User: The target is a PIN domain nuclease from the DPANN group: MENNICLDTDFLVAFLRNDPEAVQWIKQNEEKCTLATTTINLFELHHGAAKSNKKEQNKEKVNQLGQRLIQLTLSAKSAEKAGELLAHLEKTGQPIHIKDILIGSITLAEGFAVKTNNKKHFERIDGLNVL
The starting nanobody, numbered sequentially along its chain, is: QVQLVESGGGLVQAGGSLRLSCAASGRTFQQYAYGWFRQAPGKEREFVAAIGSLLGSTYYADSVKGRFTISRDNAKNTVYLQMNSLKPEDTAVYYCAAVQFLRGSIRDADGYPYWGQGTQVTVSS

Predicted starting complex, target first:
């Protein structure tokens, strides 16, 4: 079984700020794990950069980060999974933000676990391994 | 897809130094982890060193720790192996390898789908 790990936006923000726990986690895992993010996560990082006081500097940091990660995208297959999962959560009264369902569904469809500092964002997604 | 071309091999006396280069071509150089492996005649290919893609953490075989240094230059799409204090037992063909989707440890040759053709390093006594 492959150790495929998708890095969520909040974890990536911590990493970009040189948070010791995030940096140590990468050091411990990049020997044996495939590290990725989704283009939805990159959207969130670029939105943050565009709103920041250092727009060009932060845009470049996001671009460089994205170049070092595998970038998972919304495919026809992951879109089908996202739609099915969203319908299930609505039926059971468990609302979820569209960004989280897209990130979680892409991650799940590609066979990845998600690494996040906000596990509650993804706990409702059956079958997704949340780290 | 990535193509890998090693260079910098040659003949060197024991105690000497050599720097191997691995030029990578392709659009996604920075997303790959890279490894150096070596194979002496009649022996299996063995792990020498590896470097990760995101943070660039480095890993070494015990037999080369303290003597060899792996590095990467993302601007030049090149991976290096600086080999110091060379010994006759370092004599081998050295291969650069690349992987995007690990199926195990970065140390395991079986997990690397892309390989260079190799460069000969010969250390004379």

Model: All structures and binding outcomes here are computed predictions, not measurements.

User: What's the binding verdict on tyrosine in place of the binder's Gln30, in CDR1?

Model: Unfavorable: weaker predicted binding. Tyrosine still lies against the target's Gln67 and Arg68 but loses glutamine's hydrogen bond to Gln67. A bulky ring may suit this polar spot poorly. The starting design remains the incumbent, the best so far.

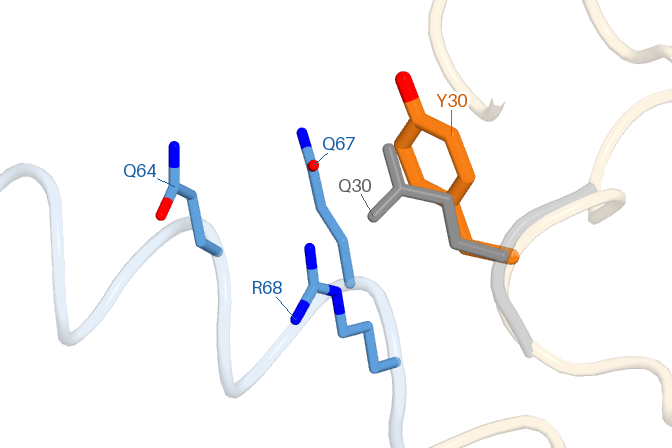
Tyrosine in place of binder Gln30 near target Gln67 and Arg68, with the old side chain gray, the new orange and target residues blue. Only one of the repeated predictions is pictured each time, with dashes for its possible hydrogen bonds; the discussion ignores those that don't recur across predictions.

User: True or false: valines in place of Tyr59 in CDR2 and Ile106 in CDR3 barely alter binding.

Model: False; predicted binding deteriorates sharply. Val106 keeps isoleucine's packing and backbone hydrogen bond with the target's Glu31. Val59 loses tyrosine's packing and hydrogen bond there, and the binder's Arg107 loses its salt bridge to that glutamate. Position 59 is the likelier cause, though the changes come together.

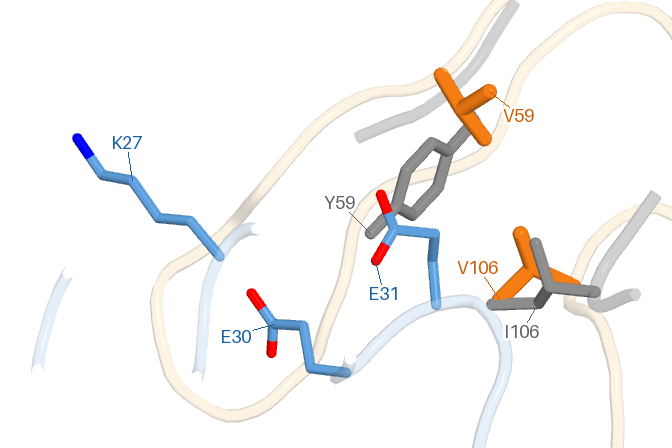
Valines in place of binder Tyr59 and Ile106, with target Lys27, Glu30 and Glu31.

User: How do lysine in place of Tyr59, glutamate in place of Ser105 and proline in place of Ile106 look?

Model: Very poor; predicted binding falls steeply, and the candidate cannot be placed reliably. Proline lacks a backbone NH and glutamate could repel the target's Glu31, so either might disturb the old contacts there, as might losing tyrosine.

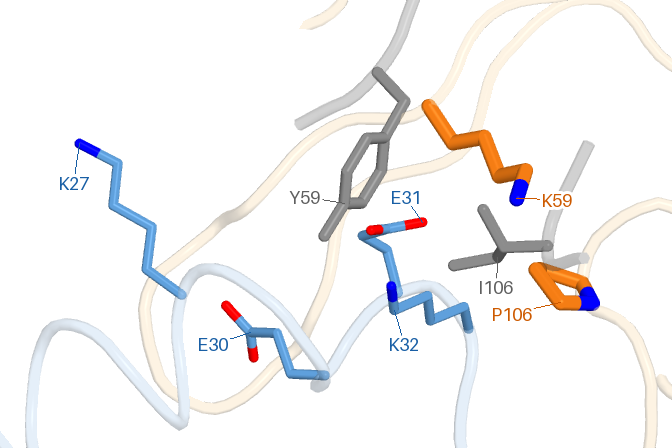
Lysine in place of binder Tyr59 and proline in place of Ile106, with target Glu30, Glu31 and Lys32.

User: Is the candidate with leucine in place of Ile106 going to bind worse?

Model: No, it is predicted to bind better and becomes the incumbent. Leucine makes the same contacts with the target's Glu31, while the binder's Leu54 and Tyr59 gain contacts with the neighboring Glu30. The different branching may let the loops settle more snugly.

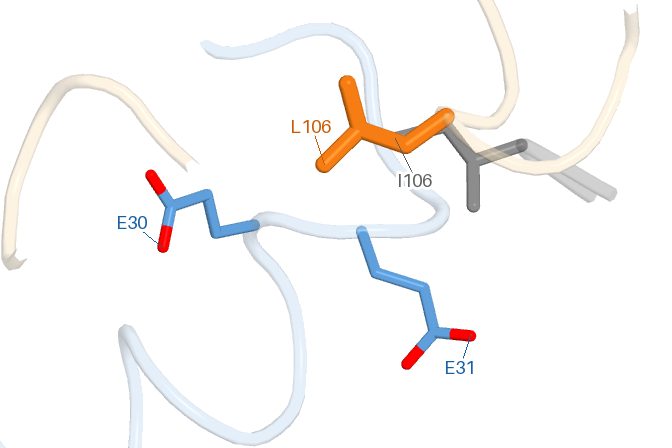
Leucine in place of binder Ile106, with target Glu30 and Glu31.

User: Does threonine in place of Arg103, in CDR3, reduce the binder's hold?

Model: No, the predicted hold is about the same, and the incumbent stays. Arginine rests against the target's Ile70, whereas threonine only grazes Asn3. With contacts rearranging elsewhere, that packing seems dispensable.

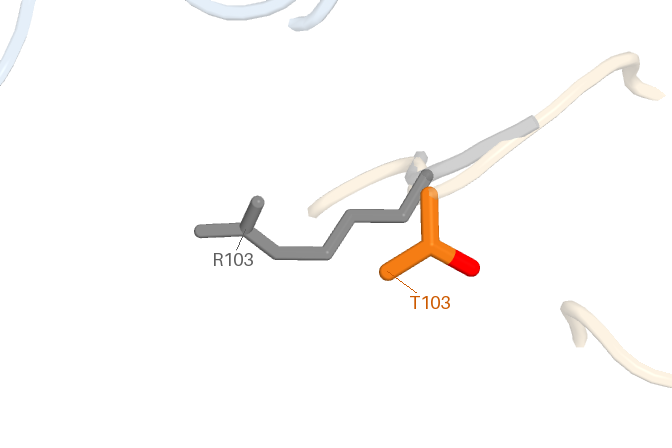
Threonine in place of binder Arg103, with the old binder overlaid on the new pose.

User: Would glycine in place of Gln30 and tyrosine in place of Phe101, in CDR3, likely compromise the hold?

Model: Unlikely; the predicted hold tightens, and both changes carry forward. Glycine gives up a backbone hydrogen bond to the target's Arg68, but the binder's Gln31 gains bonds to the backbone of target Gln67 and Leu69. The ring at 101 keeps target Ile70 and trades residues 67 to 69 for Thr34 and Phe112, a plausible partner for an aromatic. Neither change can be credited alone.

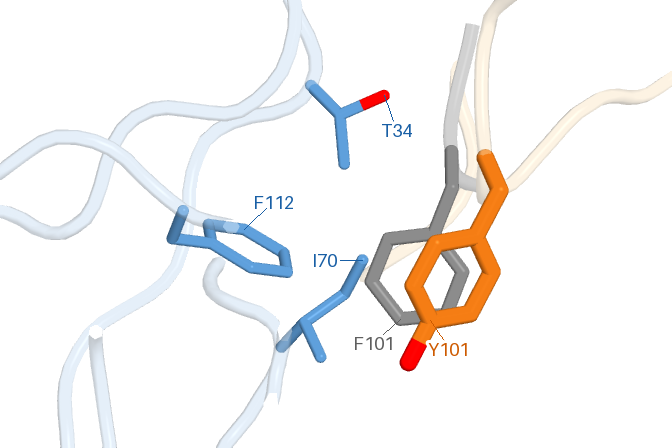
Tyrosine in place of binder Phe101, with target Thr34, Ile70 and Phe112.

User: What's the verdict on glutamate in place of Leu54 and leucine in place of Ser57, both in CDR2?

Model: Strongly unfavorable: much weaker predicted binding, with no dependable pose. Leu54 sits among the target's Phe15, Ile26, Leu35 and Leu69, an oily patch where a charge is probably costly. Leucine at 57 also lacks the hydroxyl that bonds to target Glu30.

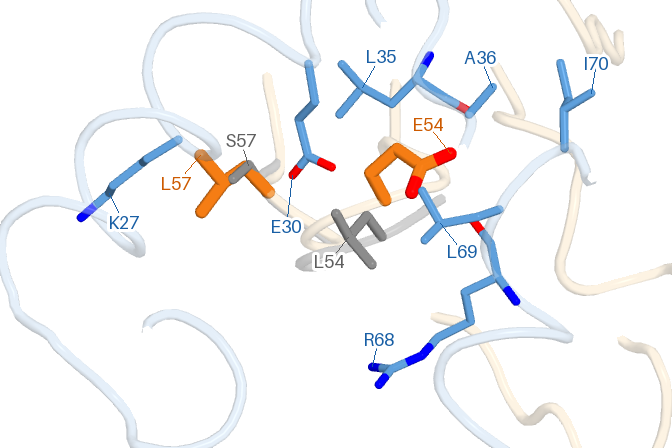
Glutamate in place of binder Leu54 and leucine in place of Ser57, with target Glu30, Leu35 and Leu69.

User: True or false: threonine in place of Ser105, in CDR3, alters binding very little.

Model: True, as modelled, so serine stays. It hydrogen-bonds to the target's Glu31 and touches Lys32, while threonine merely brushes both. Those contacts apparently contribute little.

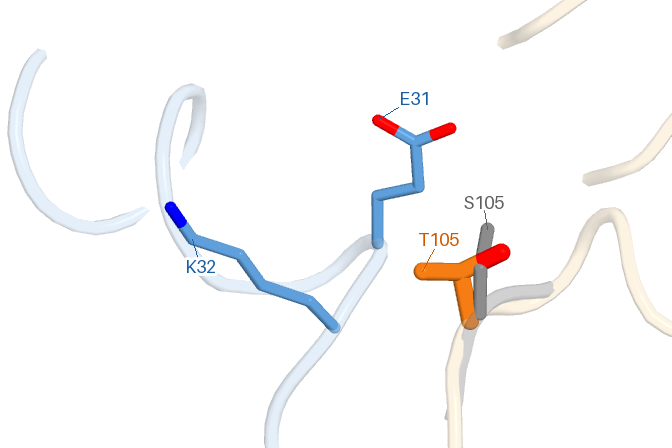
Threonine in place of binder Ser105, with target Glu31 and Lys32.

User: How do threonine in place of Asp108 and aspartate in place of Pro113, both in CDR3, look?

Model: Very poor; predicted binding deteriorates greatly. Neither position steadily touches the target before or after, yet the binder's Leu54 and Ser105 lose hydrogen bonds to target Arg68 and Glu31. An altered loop shape is possible, but direct contacts don't explain the drop.

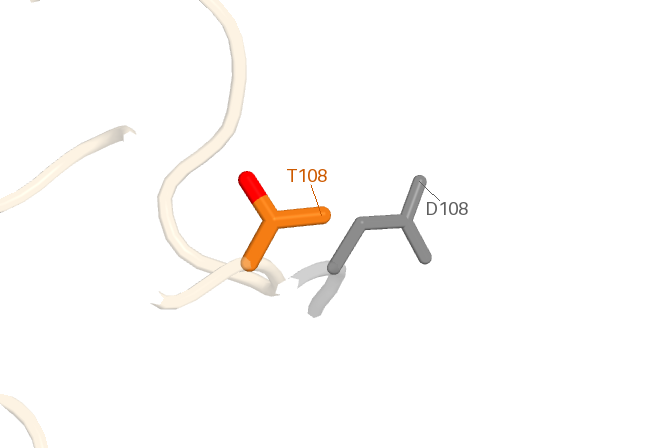
Threonine in place of binder Asp108, with no target residue close enough to draw.

User: Is aspartate in place of Tyr59 going to make it bind worse?

Model: Yes, far worse in the prediction. Tyrosine leans on the target's Glu31 and hydrogen-bonds to the backbone of Lys27 and Glu31. Aspartate instead puts a negative charge beside that glutamate, which also loses its bonds to the binder's Ser105 and Arg107. Repulsion probably compounds the loss of the ring.

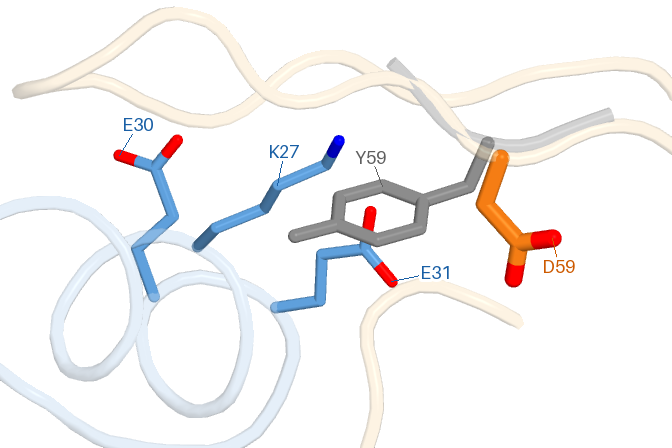
Aspartate in place of binder Tyr59, with target Lys27, Glu30 and Glu31.

User: Does glutamine in place of Ser53, in CDR2, reduce the hold?

Model: No, the predicted hold is essentially unaffected, so serine stays. Serine hardly reaches the target, whereas glutamine touches target Leu35 and hydrogen-bonds with Glu30, Leu35 and Arg68. The binder's Tyr101 meanwhile leaves target Thr34. New hydrogen bonds may only repay the cost of shedding water.

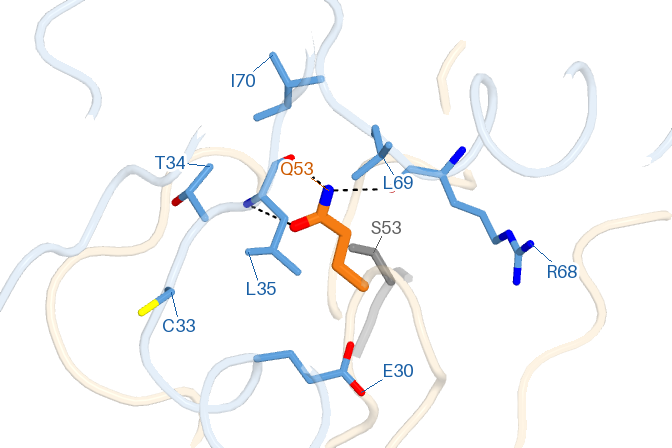
Glutamine in place of binder Ser53, with target Glu30, Leu35 and Arg68.

User: Would glycine in place of Ser53, tyrosine in place of Leu55 and arginine in place of Gln100 likely compromise the hold?

Model: Yes, severely, by prediction, and no trustworthy pose emerges. Leu55 fits against the target's Phe15, Ile26 and Lys27, where tyrosine may be too large. Glycine could also loosen CDR2, and these effects cannot be separated.

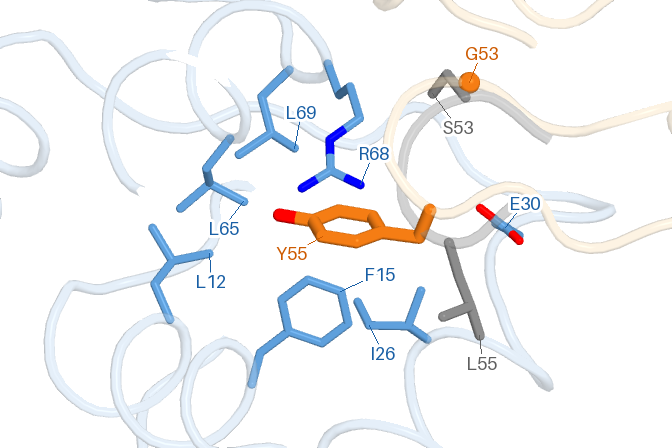
Tyrosine in place of binder Leu55 and glycine in place of Ser53, with target Phe15, Ile26 and Glu30.

User: What's the verdict on glycine in place of Thr28, phenylalanine in place of Tyr34 and arginine in place of Gln100?

Model: Favorable: stronger predicted binding, and all three join the incumbent. The two CDR1 positions make no lasting target contact, and Arg100 in CDR3 lies on the target's Ile70 as glutamine does. The binder's Leu54 even loses a backbone bond to target Arg68, so the contacts leave the gain unexplained. Arginine alone seems unlikely to account for the previous candidate's drop.

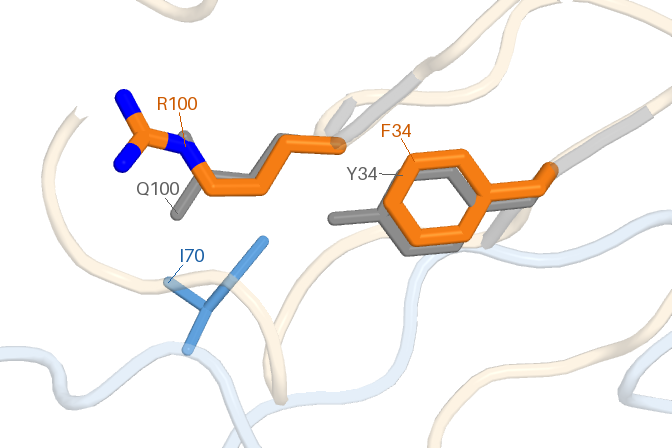
Arginine in place of binder Gln100 and phenylalanine in place of Tyr34, with target Ile70.

User: True or false: isoleucine in place of Leu55 and valine in place of Leu106 alter binding very little.

Model: True in the prediction, and the incumbent stands. Ile55 still meets the target's Phe15, Ile26 and Lys27, and Val106 keeps its packing and backbone bond with target Glu31. Both positions seem to accept similar aliphatic side chains.

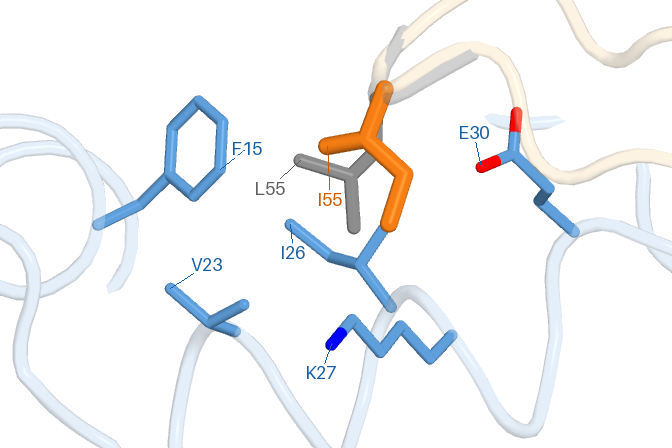
Isoleucine in place of binder Leu55, with target Phe15, Ile26 and Lys27.

User: How does alanine in place of Leu54 look?

Model: Poor; predicted binding deteriorates. Alanine makes backbone hydrogen bonds to the target's Glu30 and Arg68 but loses leucine's packing on Phe15, Ile26, Leu35 and Leu69. A methyl group is probably too small to cover this hydrophobic patch.

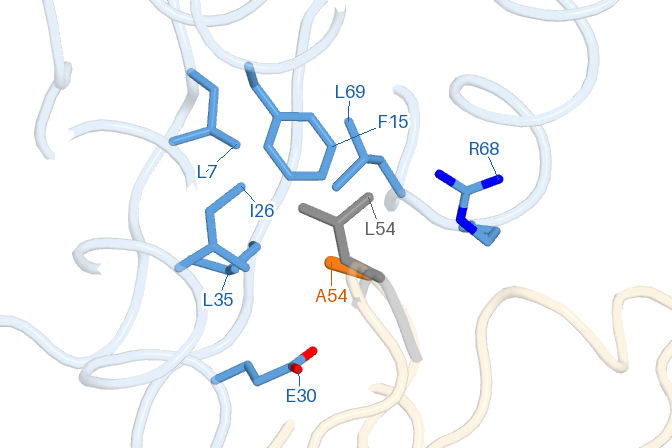
Alanine in place of binder Leu54, with target Phe15, Ile26, Leu35 and Leu69.

User: Is the candidate with valine in place of Leu55 and lysine in place of Leu102, in CDR3, going to bind worse?

Model: No, about equally as modelled, so neither change is kept. Valine preserves leucine's contacts. Lysine retains the contacts with the target's Lys32 and Thr34 and adds hydrogen bonds to the backbone of Glu30 and Cys33. That may offset the bonds to target Glu31 lost by the binder's Leu106 and Arg107.

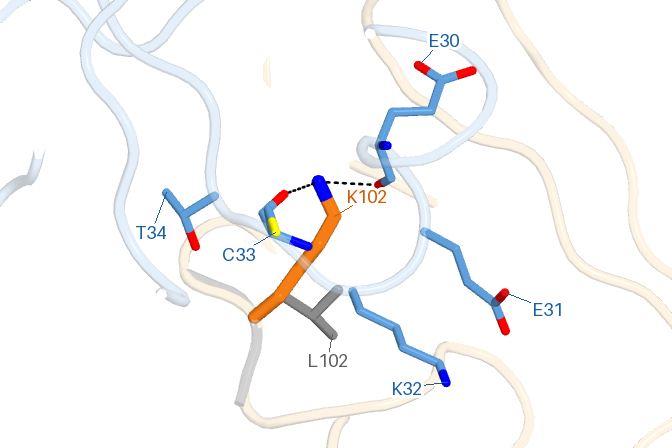
Lysine in place of binder Leu102, with target Glu30, Lys32, Cys33 and Thr34.

User: Do glutamine in place of Leu54 and tyrosine in place of Gly104, in CDR3, reduce the hold?

Model: Yes, the predicted hold is greatly reduced, and the pose becomes uncertain. A polar amide probably suits Leu54's hydrophobic patch badly. Gly104 only skims the target's Asn3, Glu31 and Lys32, but a ring there might crowd them or distort the loop.

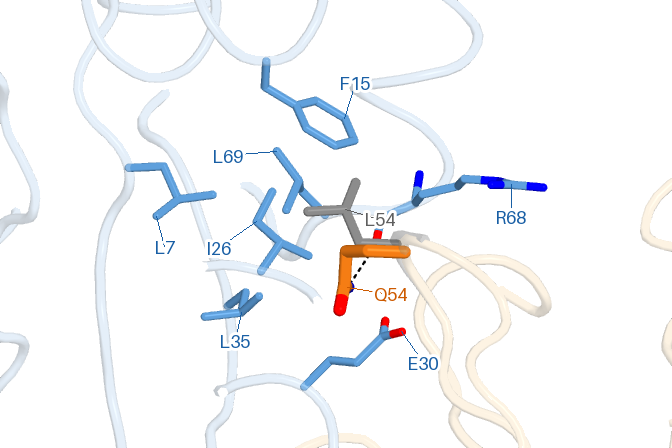
Glutamine in place of binder Leu54, with target Phe15, Ile26, Leu35 and Leu69.

User: Would aspartate in place of Ser53, methionine in place of Tyr59 and phenylalanine in place of Arg107 likely compromise the hold?

Model: Yes, the predicted hold weakens greatly. Asp53 replaces a backbone hydrogen bond to the target's Glu30 with a like charge nearby. Met59 still touches target Glu31, but Phe107 forfeits the salt bridge to it, and the binder's Ser105 loses its bond too. Together the changes probably match this acidic surface poorly.

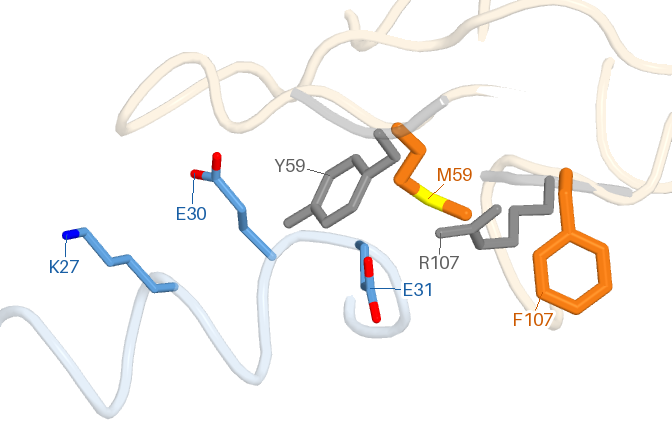
Methionine in place of binder Tyr59 and phenylalanine in place of Arg107, with target Glu30 and Glu31.

User: Which design is best overall, and what does this target want?

Model: The incumbent, with Gly28, Gly30, Phe34, Arg100, Tyr101 and Leu106, has a confidently modelled interface and is predicted to bind far better than the start: QVQLVESGGGLVQAGGSLRLSCAASGRGFGQYAFGWFRQAPGKEREFVAAIGSLLGSTYYADSVKGRFTISRDNAKNTVYLQMNSLKPEDTAVYYCAAVRYLRGSLRDADGYPYWGQGTQVTVSS

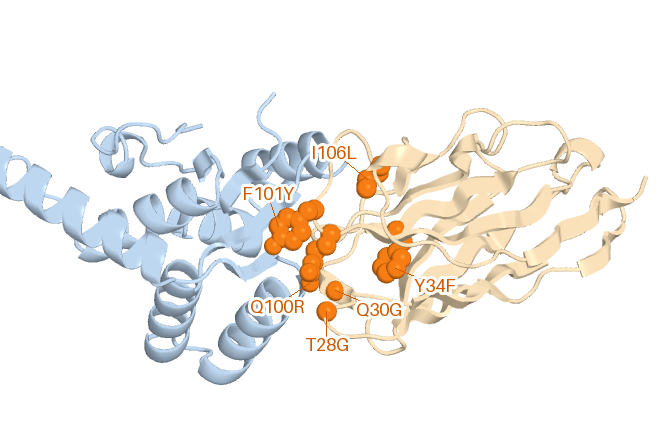
The final complex, with the target pale blue, the binder pale orange and the side chains that differ from the start as orange spheres.

The predictions favor a hydrophobic CDR2 tip: leucine at 54 on the target's Phe15, Ile26, Leu35 and Leu69, with leucine, isoleucine or valine at 55. Around the target's acidic Glu30 and Glu31, they favor the binder's Ser57 as a hydrogen-bond donor, Tyr59 for packing, an aliphatic residue such as leucine at 106 and the positive Arg107, although one candidate loses that salt bridge at no net cost. The binder's Arg100 and Tyr101 cover target Ile70, while its Gln31 and Leu102 hydrogen-bond to target Leu69 and Thr34.

They disfavor alanine at 54, tyrosine at 30 and a negative charge at 59. From combined changes only, they also caution against polar residues at 54, aspartate at 53, a ring at 55, and altering Asp108 and Pro113, even though neither steadily touches the target.